# Reshaping a nanobody against ribosome-binding factor A

The surface covered by this nanobody spanned helices, strands and loops of ribosome-binding factor A from a Marinimicrobia bacterium, and mixed hydrophobic side chains with polar and charged ones. All structures and binding outcomes below were computed, and none was checked by experiment.

Target sequence: MTISINSIKPYKRSTRLSNQIQKILCSIFIKDMLIDNAIISITKVNLSSDIKLANVHISIFTSNNTDPSEILDRIIKEKKEIKYKMGLLLNAKYVPELKFHLDTSMKSYDEINNLLKK

Starting nanobody sequence: DVQLVESGGGLVQPGGSLRLSCAASGRIFGIILMGWFRQAPGKEREFVVAIFRRGGTLDAVSLEGRFTISRDNAKNTVYLQINSLRPEDTAVYYCASIIVDYDESSRYGVLNPYWGQGTLVTVSS

Predicted complex (target, then binder):
């Protein structure tokens, strides 16, 4: 199967929007590090077919003493504020609702190695 | 835009202890994580321990708690206390940091790594 560059990039509007959302959310988490002792990475964003829901998959790198699910709970608790900030930066007609999912596919020290690569 | 300078390496006997220092200067306000890696001769660089801006720590499980990181915020310095030294701990120890930077063209905040020059720890048997 041959994949054309032009076919990939203009091919799906939802993919373009999900990439925008991913970049914006990354910036919000970096700028508004209200969650101490954690680095939050967005591994993917999946939009629903009607583009009203964004499923945001996150990986949480945190200290030995902190359960990543506790950090996820804090993110969920601030969902309204995160959505509001995203809406200010998102140049789209609709601001989708956010649903956060914990991505446990990577171990903590693999995450720090990836962040510290030269 | 951040400089990390390690010190405290040297020759030590097995069972001894050593304290390494890493002083940060420059754009230190953006540092969110500092830590230590090491590289033994002929081996890949491996994670040792890190400390977050608010004091939470993470260490490599394989090191059995013999490595302790601490921080002096007034001096912008982190310390690595290495206890019960073994010959296999012989390595160059590198200080590293993760800093928040902004990419002007994309309007995103990004996380960038910065590394020190390394300090050699030799444990003679």
């Amino acid at each position: 199967m041959t994949i054309s560059i032009n076919s990939i990039k203009p091919y799906k509007r939802s993919t373009r929007l999900s990439n925008q959302i991913q970049k914006i959310l990354c910036s919000i988490f970096i700028k508004d590090m209200l969650i101490d002792n954690a680095i939050i990475s967005i591994t993917k964003v999946n939009l629903s077919s009607d583009i009203k829901l964004a499923n945001v998959h996150i990986s949480i790198f945190t200290s030995n003493n902190t359960d990543p699910s506790e950090i996820l709970d804090r993110i969920i608790k601030e969902k309204k504020e995160i959505k509001y900030k995203m809406g200010l930066l998102l140049n789209a007609k609709y601001v989708p609702e956010l649903k956060f999912h914990l991505d446990t596919s990577m171990k903590s020290y693999d995450e720090i190695n990836n962040l510290l690569k030269k | 835009d951040v400089q990390l300078v390690e010190s405290g390496g040297g020759l030590v006997q097995p069972g001894g202890s050593l304290r390494l220092s890493c002083a940060a200067s420059g754009r230190i306000f953006g540092i969110i994580l500092m830590g230590w890696f090491r590289q033994a001769p002929g081996k890949e660089r491996e994670f040792v321990v890190a400390i977050f801006r608010r004091g939470g720590t993470l260490d490599a499980v394989s090191l059995e708690g013999r490595f302790t990181i601490s921080r002096d915020n007034a001096k912008n310095t982190v310390y690595l206390q290495i206890n019960s030294l073994r010959p296999e701990d012989t390595a160059v120890y590198y200080c590293a940091s993760i800093i928040v930077d902004y990419d002007e063209s994309s309007r995103y905040g990004v996380l960038n790594p910065y590394w020190g020059q390394g300090t050699l720890v030799t444990v003679s048997s």

Residues are numbered sequentially along each chain, without an antibody numbering scheme. Every mutation was made in the binder, and each step was compared with the reference, the best design up to that point.

## Step 1. Positions 59 and 96

Aspartate 59 to asparagine was combined with alanine 96 to phenylalanine. In binding loop CDR2, Asp59 had hydrogen-bonded to target Asn64, while Ala96 in CDR3 only grazed target Leu116. When introduced into this binder, the pair had essentially no effect on predicted binding, and was not kept.

Asn59 reached Asn64 through a backbone hydrogen bond, and Phe96 packed against Leu116. However, binder Leu33 and Ile98 lost contact with target Ile112 and Leu115, respectively, so gains and losses may have cancelled.

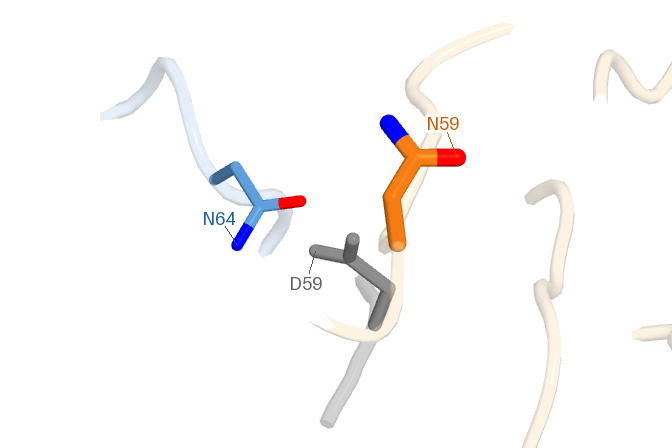
Aspartate 59 to asparagine beside target Asn64, with the old side chain gray, the new one orange and the target blue. Throughout, dashed lines are the polar contacts of just the one model drawn; the description keeps to bonds found in a majority of the models.

## Step 2. Position 52

The mutation was phenylalanine 52 to isoleucine. This CDR2 ring had lain against target Asn37, Ala38, Ile39, Phe61, Thr62 and Ser63. When modelled, the change appeared to impair binding, and it was dropped.

The variant could not be placed on the target with confidence. A shorter, branched side chain probably could not cover this patch of strand and loop as a flat ring did.

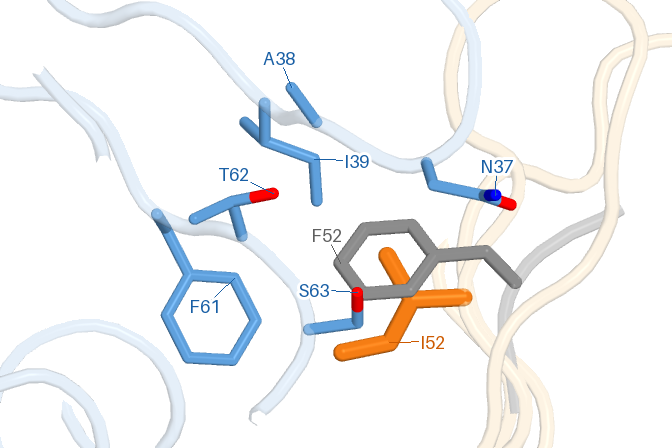
Phenylalanine 52 to isoleucine, overlaid on the reference pose near target Asn37 to Ile39 and Phe61 to Ser63.

## Step 3. Positions 52 and 96

The binder was altered by phenylalanine 52 to tyrosine, on that same patch, and alanine 96 to isoleucine, at the edge of target Leu116. Its predicted grip was thereby loosened, and the reference stood.

No reliable pose emerged. Tyrosine's hydroxyl may have been hard to accommodate, but the branched Ile96 could equally have been responsible.

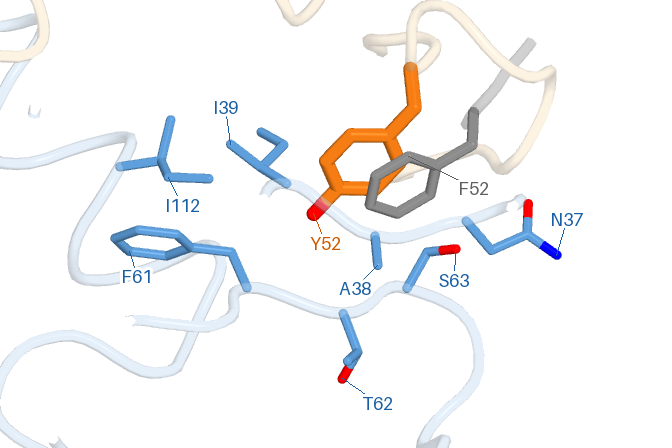
Phenylalanine 52 to tyrosine, with target Asn37 to Ile39, Phe61 to Ser63 and Ile112.

## Step 4. Position 54

Next came arginine 54 to glycine in CDR2. The arginine had rested against target Asp36 and formed a salt bridge with it. The effect on predicted binding was strongly favorable, and the variant became the reference.

Gly54 bonded to Asp36 backbone to backbone, and the pose shifted. Binder Ile32, Leu33 and Phe37 gained contacts with target Asp36, Leu116 and Lys117, respectively, while some packing on target Ile112 and Leu116 was lost. Glycine probably let the loop approach more closely, which seemed to be worth more than an exposed salt bridge.

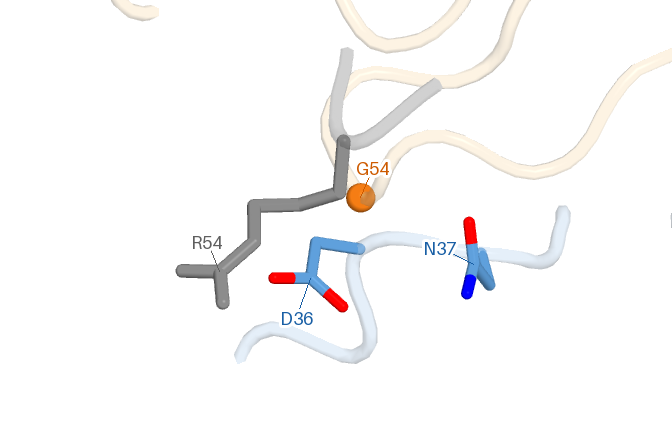
Arginine 54 to glycine beside target Asp36 and Asn37.

## Step 5. Positions 32 and 54

Isoleucine 32 to arginine was paired with glycine 54 to lysine. Ile32 in CDR1 had touched target Asp36 and Ile39, and Gly54 had made the backbone bond to Asp36. Against the reference, the pair lowered predicted affinity and was discarded.

Arg32 instead hydrogen-bonded to the backbone of target Phe29 and Ile30 and touched target Met33. Lys54 contacted Asp36 without the backbone bond. Binder Arg53 lost Asp36, and binder Leu111 lost Ile39. Either mutation could have done the harm, although the result fitted a preference for glycine at 54.

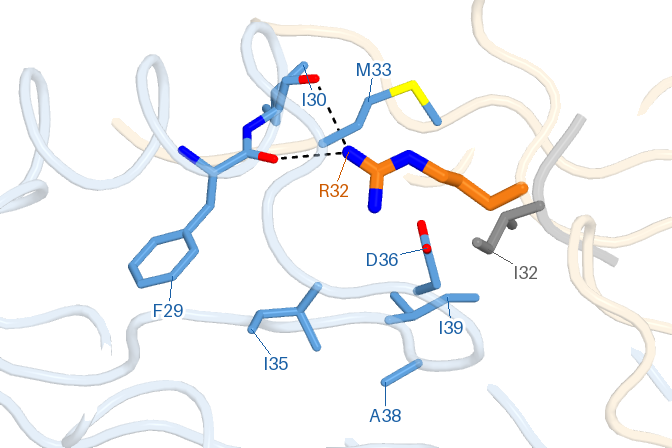
Isoleucine 32 to arginine, with target Phe29, Ile30, Met33, Asp36 and Ile39.

## Step 6. Position 32

Isoleucine 32 to valine, made alone, shortened the side chain that touched target Asp36 and Ile39. Once it was in the sequence, predicted affinity was lower, so isoleucine stayed.

Val32 kept Ile39 but no longer reached Asp36. The position seemed to need isoleucine's reach as well as its hydrophobicity.

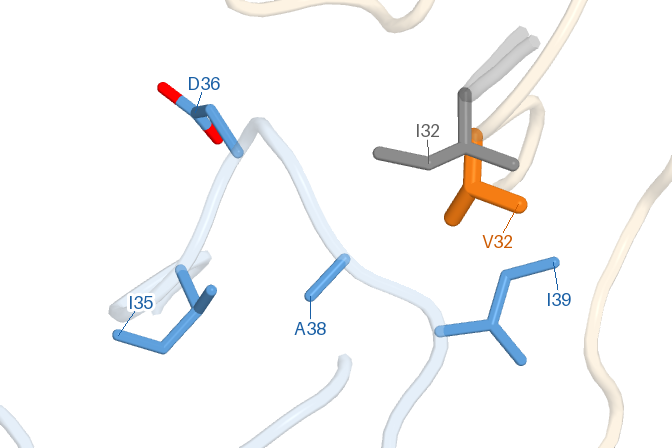
Isoleucine 32 to valine near target Ile35, Asp36, Ala38 and Ile39.

## Step 7. Positions 56 and 111

Glycine 56 to leucine accompanied leucine 111 to valine. The Gly56 backbone had bonded to target Asn37, and Leu111 in CDR3 had packed against target Ile39, Ile112 and Leu115. Together the mutations left predicted binding about the same, and neither was retained.

Leu56 kept the bond and added packing on target Asn37 and Ser63, whereas Val111 had no stable contact. In a shifted pose, binder framework residues Phe37 and Trp115 met target Leu115, and binder Phe47 met Leu116, while several other contacts lapsed. The interface had apparently traded one set of contacts for another.

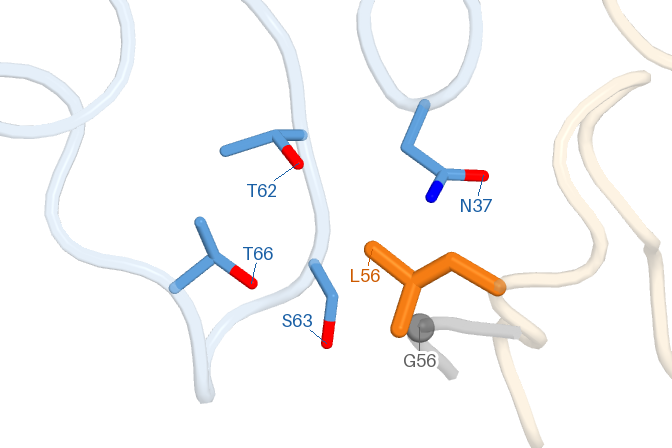
Glycine 56 to leucine near target Asn37, Thr62, Ser63 and Thr66.

## Step 8. Position 110

The change modelled here was valine 110 to glycine, at a CDR3 residue with no persistent target contact. It appeared to impair binding severely and was rejected.

Gly110 also made no lasting contact. The pose shifted, the contacts gained by binder Ile32, Leu33 and Phe37 in step 4 disappeared, and packing on target Tyr109 and Ile112 returned. Direct contacts at 110 did not explain the loss; valine may have helped hold the loop in shape.

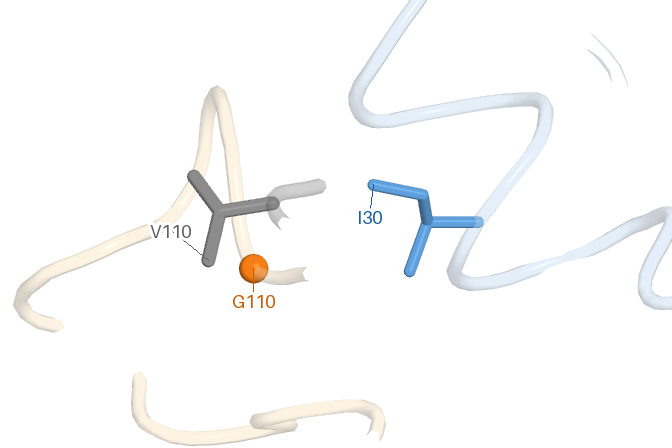
Valine 110 to glycine near target Ile30, with the earlier binder overlaid on the variant's pose.

## Step 9. Positions 58 and 102

The binder was altered by leucine 58 to serine and tyrosine 102 to glutamate. Leu58 in CDR2 had touched target Phe61 and Ser63, and Tyr102 in CDR3 had lain along target Cys26, Ser27, Ile30 and Lys31. The predicted grip was tightened, and both mutations entered the reference.

Ser58 kept Phe61, and Glu102 formed a salt bridge with Lys31. As the pose shifted, binder Ile32 gained target Leu34 and binder Leu33 gained target Ile39 and Phe61, though contacts with Asp36, Leu116 and Lys117 were lost. Charge pairing or the new hydrophobic packing may have helped, but neither mutation could be credited alone.

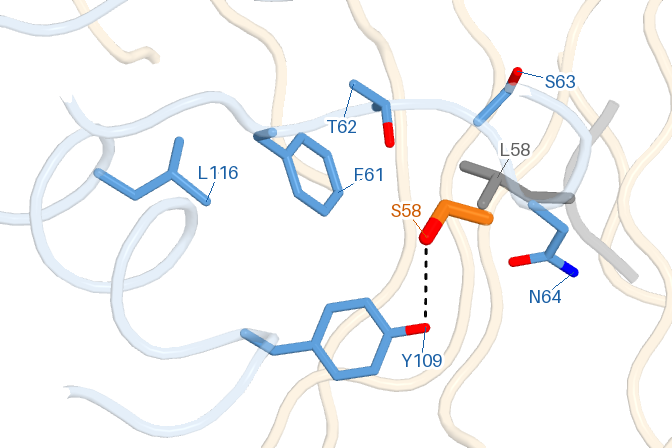
Leucine 58 to serine, with target Phe61 to Asn64, Tyr109 and Leu116.

## Step 10. Position 55

Glycine 55 to histidine added a ring where CDR2 had only brushed target Asn37. The effect on predicted binding was highly detrimental, and glycine was retained.

The modelling found no convincing pose. This turn may have lacked room for histidine, or needed a backbone conformation that glycine adopts more easily.

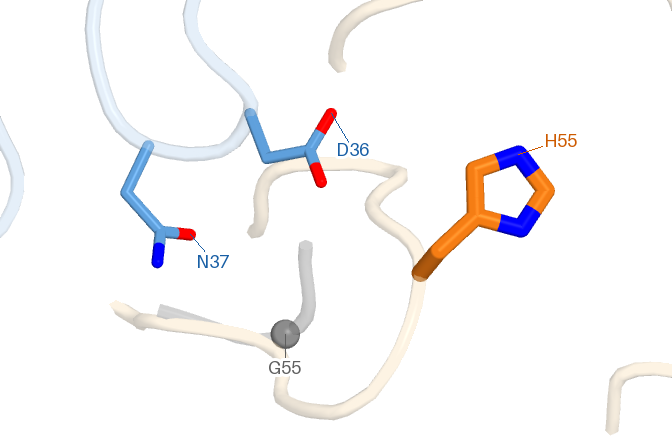
Glycine 55 to histidine, overlaid on the reference pose near target Asp36 and Asn37.

## Step 11. Positions 33 and 58

Leucine 33 to glutamate was made with serine 58 to leucine. Leu33 in CDR1 had packed against target Ile39, Phe61 and Ile112, and Ser58 against Phe61. Relative to the reference, the pair sharply lowered predicted affinity and was set aside.

The pose was left uncertain. Since earlier references had accommodated Leu58, the likelier cause was Glu33, which would have placed a charge among hydrophobic side chains.

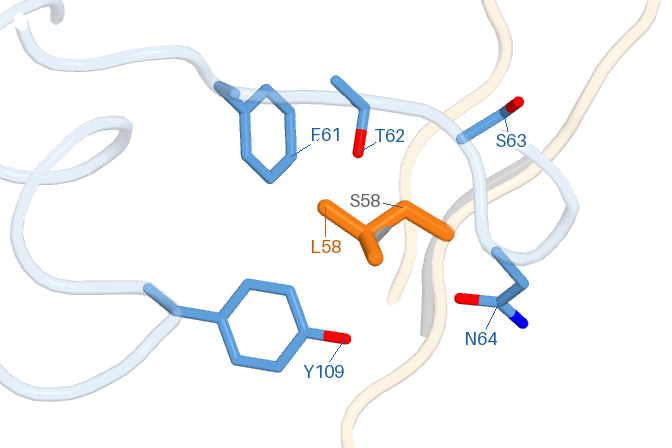
Serine 58 to leucine, overlaid on the reference pose near target Phe61 to Asn64 and Tyr109.

## Step 12. Position 108

Tyrosine 108 to arginine replaced a CDR3 ring that had rested on target Lys23, Ile24 and Ser27, along a helix. With it in the sequence, predicted affinity was essentially unchanged, and so was the reference.

Arg108 kept Lys23 and Ser27 but lost Ile24, while binder Val100 gained target Leu34. Arginine's long aliphatic stem probably supplied much of the ring's packing.

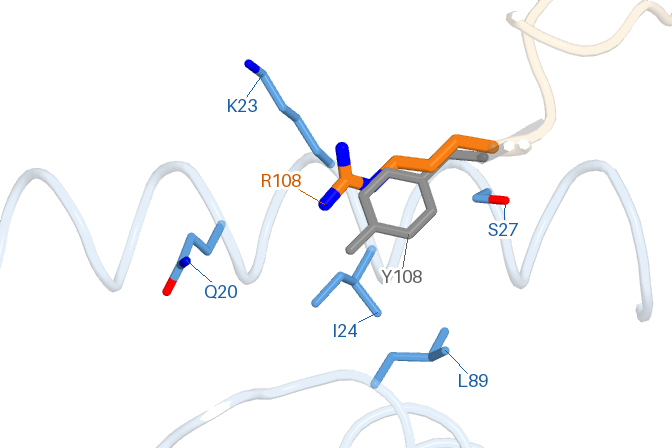
Tyrosine 108 to arginine near target Gln20, Lys23, Ile24, Ser27 and Leu89.

## Step 13. Positions 108 and 109

Tyrosine 108 to leucine, on the same helix, was joined by glycine 109 to alanine. The Gly109 backbone had bonded to target Ser27. Introduced together, they improved predicted binding and were carried forward.

Leu108 kept the tyrosine's contacts. Ala109 preserved the bond and added packing on target Ser27, Ile30 and Lys31. Binder Glu102 lost its salt bridge to Lys31, and binder Arg107 its backbone bond to that residue. Close nonpolar packing plausibly outweighed these losses, although the two mutations were not separated.

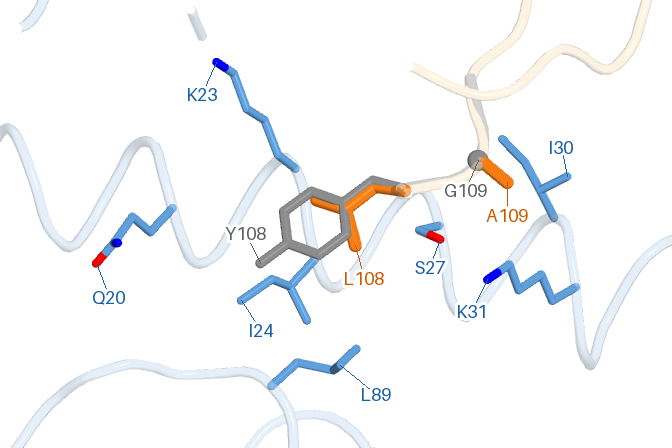
Tyrosine 108 to leucine and glycine 109 to alanine, with target Lys23, Ile24, Ser27, Ile30 and Lys31.

## Step 14. Positions 52 and 108

Phenylalanine 52 to methionine was modelled with leucine 108 to valine. Phe52 had still covered target Asn37 to Ile39 and Phe61 to Ser63, and Leu108 had touched target Lys23, Ile24 and Ser27. The pair appeared to weaken binding greatly and was not adopted.

Met52 lost Ala38 and Ile39, and Val108 kept only Ser27. New backbone bonds from CDR2 to target Asp36, Asn37 and Asn64, the last replacing binder Asp59's earlier bond, apparently could not offset thinner packing at both sites.

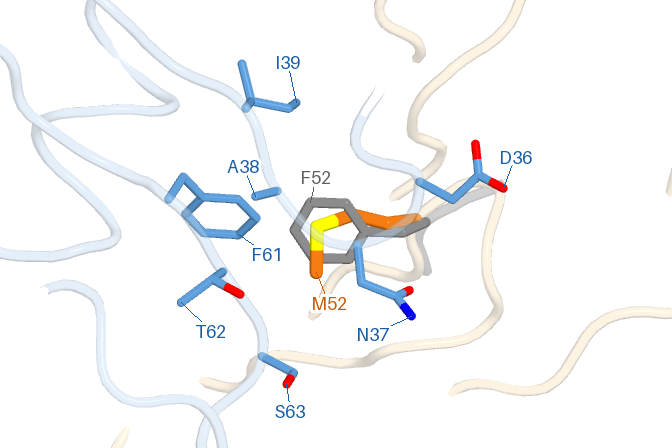
Phenylalanine 52 to methionine, with target Asp36 to Ile39 and Phe61 to Ser63.

## Step 15. Positions 33 and 57

The binder received leucine 33 to methionine and threonine 57 to valine. Leu33 had touched target Ile39, Phe61 and Ile112, and Thr57 in CDR2 had bonded to target Asn64 backbone to backbone. The predicted grip stayed much as it was, and the reference was kept.

Both replacements preserved these contacts. Methionine presumably suited the same hydrophobic patch, and the backbone bond did not require threonine's hydroxyl.

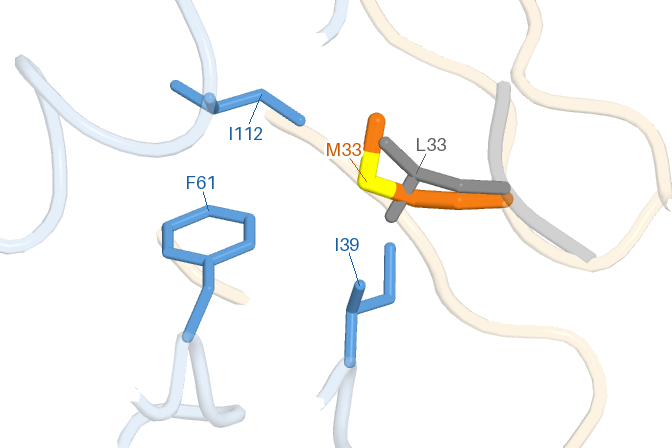
Leucine 33 to methionine among target Ile39, Phe61 and Ile112.

## Step 16. Positions 103 and 113

Aspartate 103 to glycine was combined with proline 113 to lysine, both in CDR3. Asp103 had made no consistent target contact, while Pro113 had packed against target Leu116 and Lys118. The effect on predicted binding was detrimental, and the pair was dropped.

Gly103 made no stable contact either. Lys113 kept the proline's partners, added target Lys117 and bonded to the backbone of both target lysines, while binder Ile98 gained target Ile39. These added contacts did not explain the decline. A floppier loop or repulsion between lysines may have contributed.

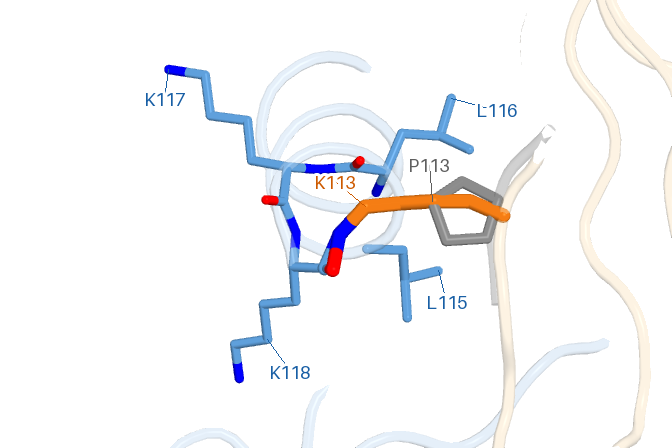
Proline 113 to lysine beside target Leu115 to Lys118.

## The final design and what the target favored

The best design was the one from step 13. It carried arginine 54 to glycine, leucine 58 to serine, tyrosine 102 to glutamate, tyrosine 108 to leucine and glycine 109 to alanine. Its interface was modelled with confidence, and its predicted binding far exceeded that of the start.

Final nanobody sequence: DVQLVESGGGLVQPGGSLRLSCAASGRIFGIILMGWFRQAPGKEREFVVAIFRGGGTSDAVSLEGRFTISRDNAKNTVYLQINSLRPEDTAVYYCASIIVDEDESSRLAVLNPYWGQGTLVTVSS

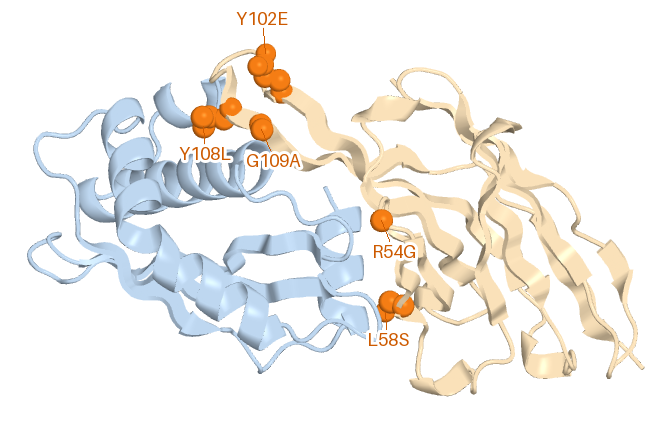
The final complex, with the target pale blue, the binder pale orange and side chains that differ from the start as orange spheres.

The predictions favored hydrophobic coverage around target Ile39 and Phe61: phenylalanine at binder position 52, isoleucine at 32, and leucine or methionine at 33. Beside the target's loops they favored glycine at binder 54 and 55, with backbone bonds from binder 54, 56 and 57 to target Asp36, Asn37 and Asn64.

Along the target helix from Lys23 to Lys31, the favored pairing was binder Leu108 with the small Ala109, supported by Val110. Binder Ser58 and Glu102 helped as a pair, although the salt bridge proved dispensable. The target helix bearing Tyr109, Ile112 and Leu116 was covered largely by nonpolar residues, including binder Phe37, Phe47, Ile98, Pro113 and Trp115.

The predictions argued against shortening binder Ile32, replacing Phe52, adding bulk at 54 or 55, and putting glycine at 110. Less certainly, since these mutations came in pairs, they also disfavored a charge at 32, 33 or 113 and a shorter side chain at 108.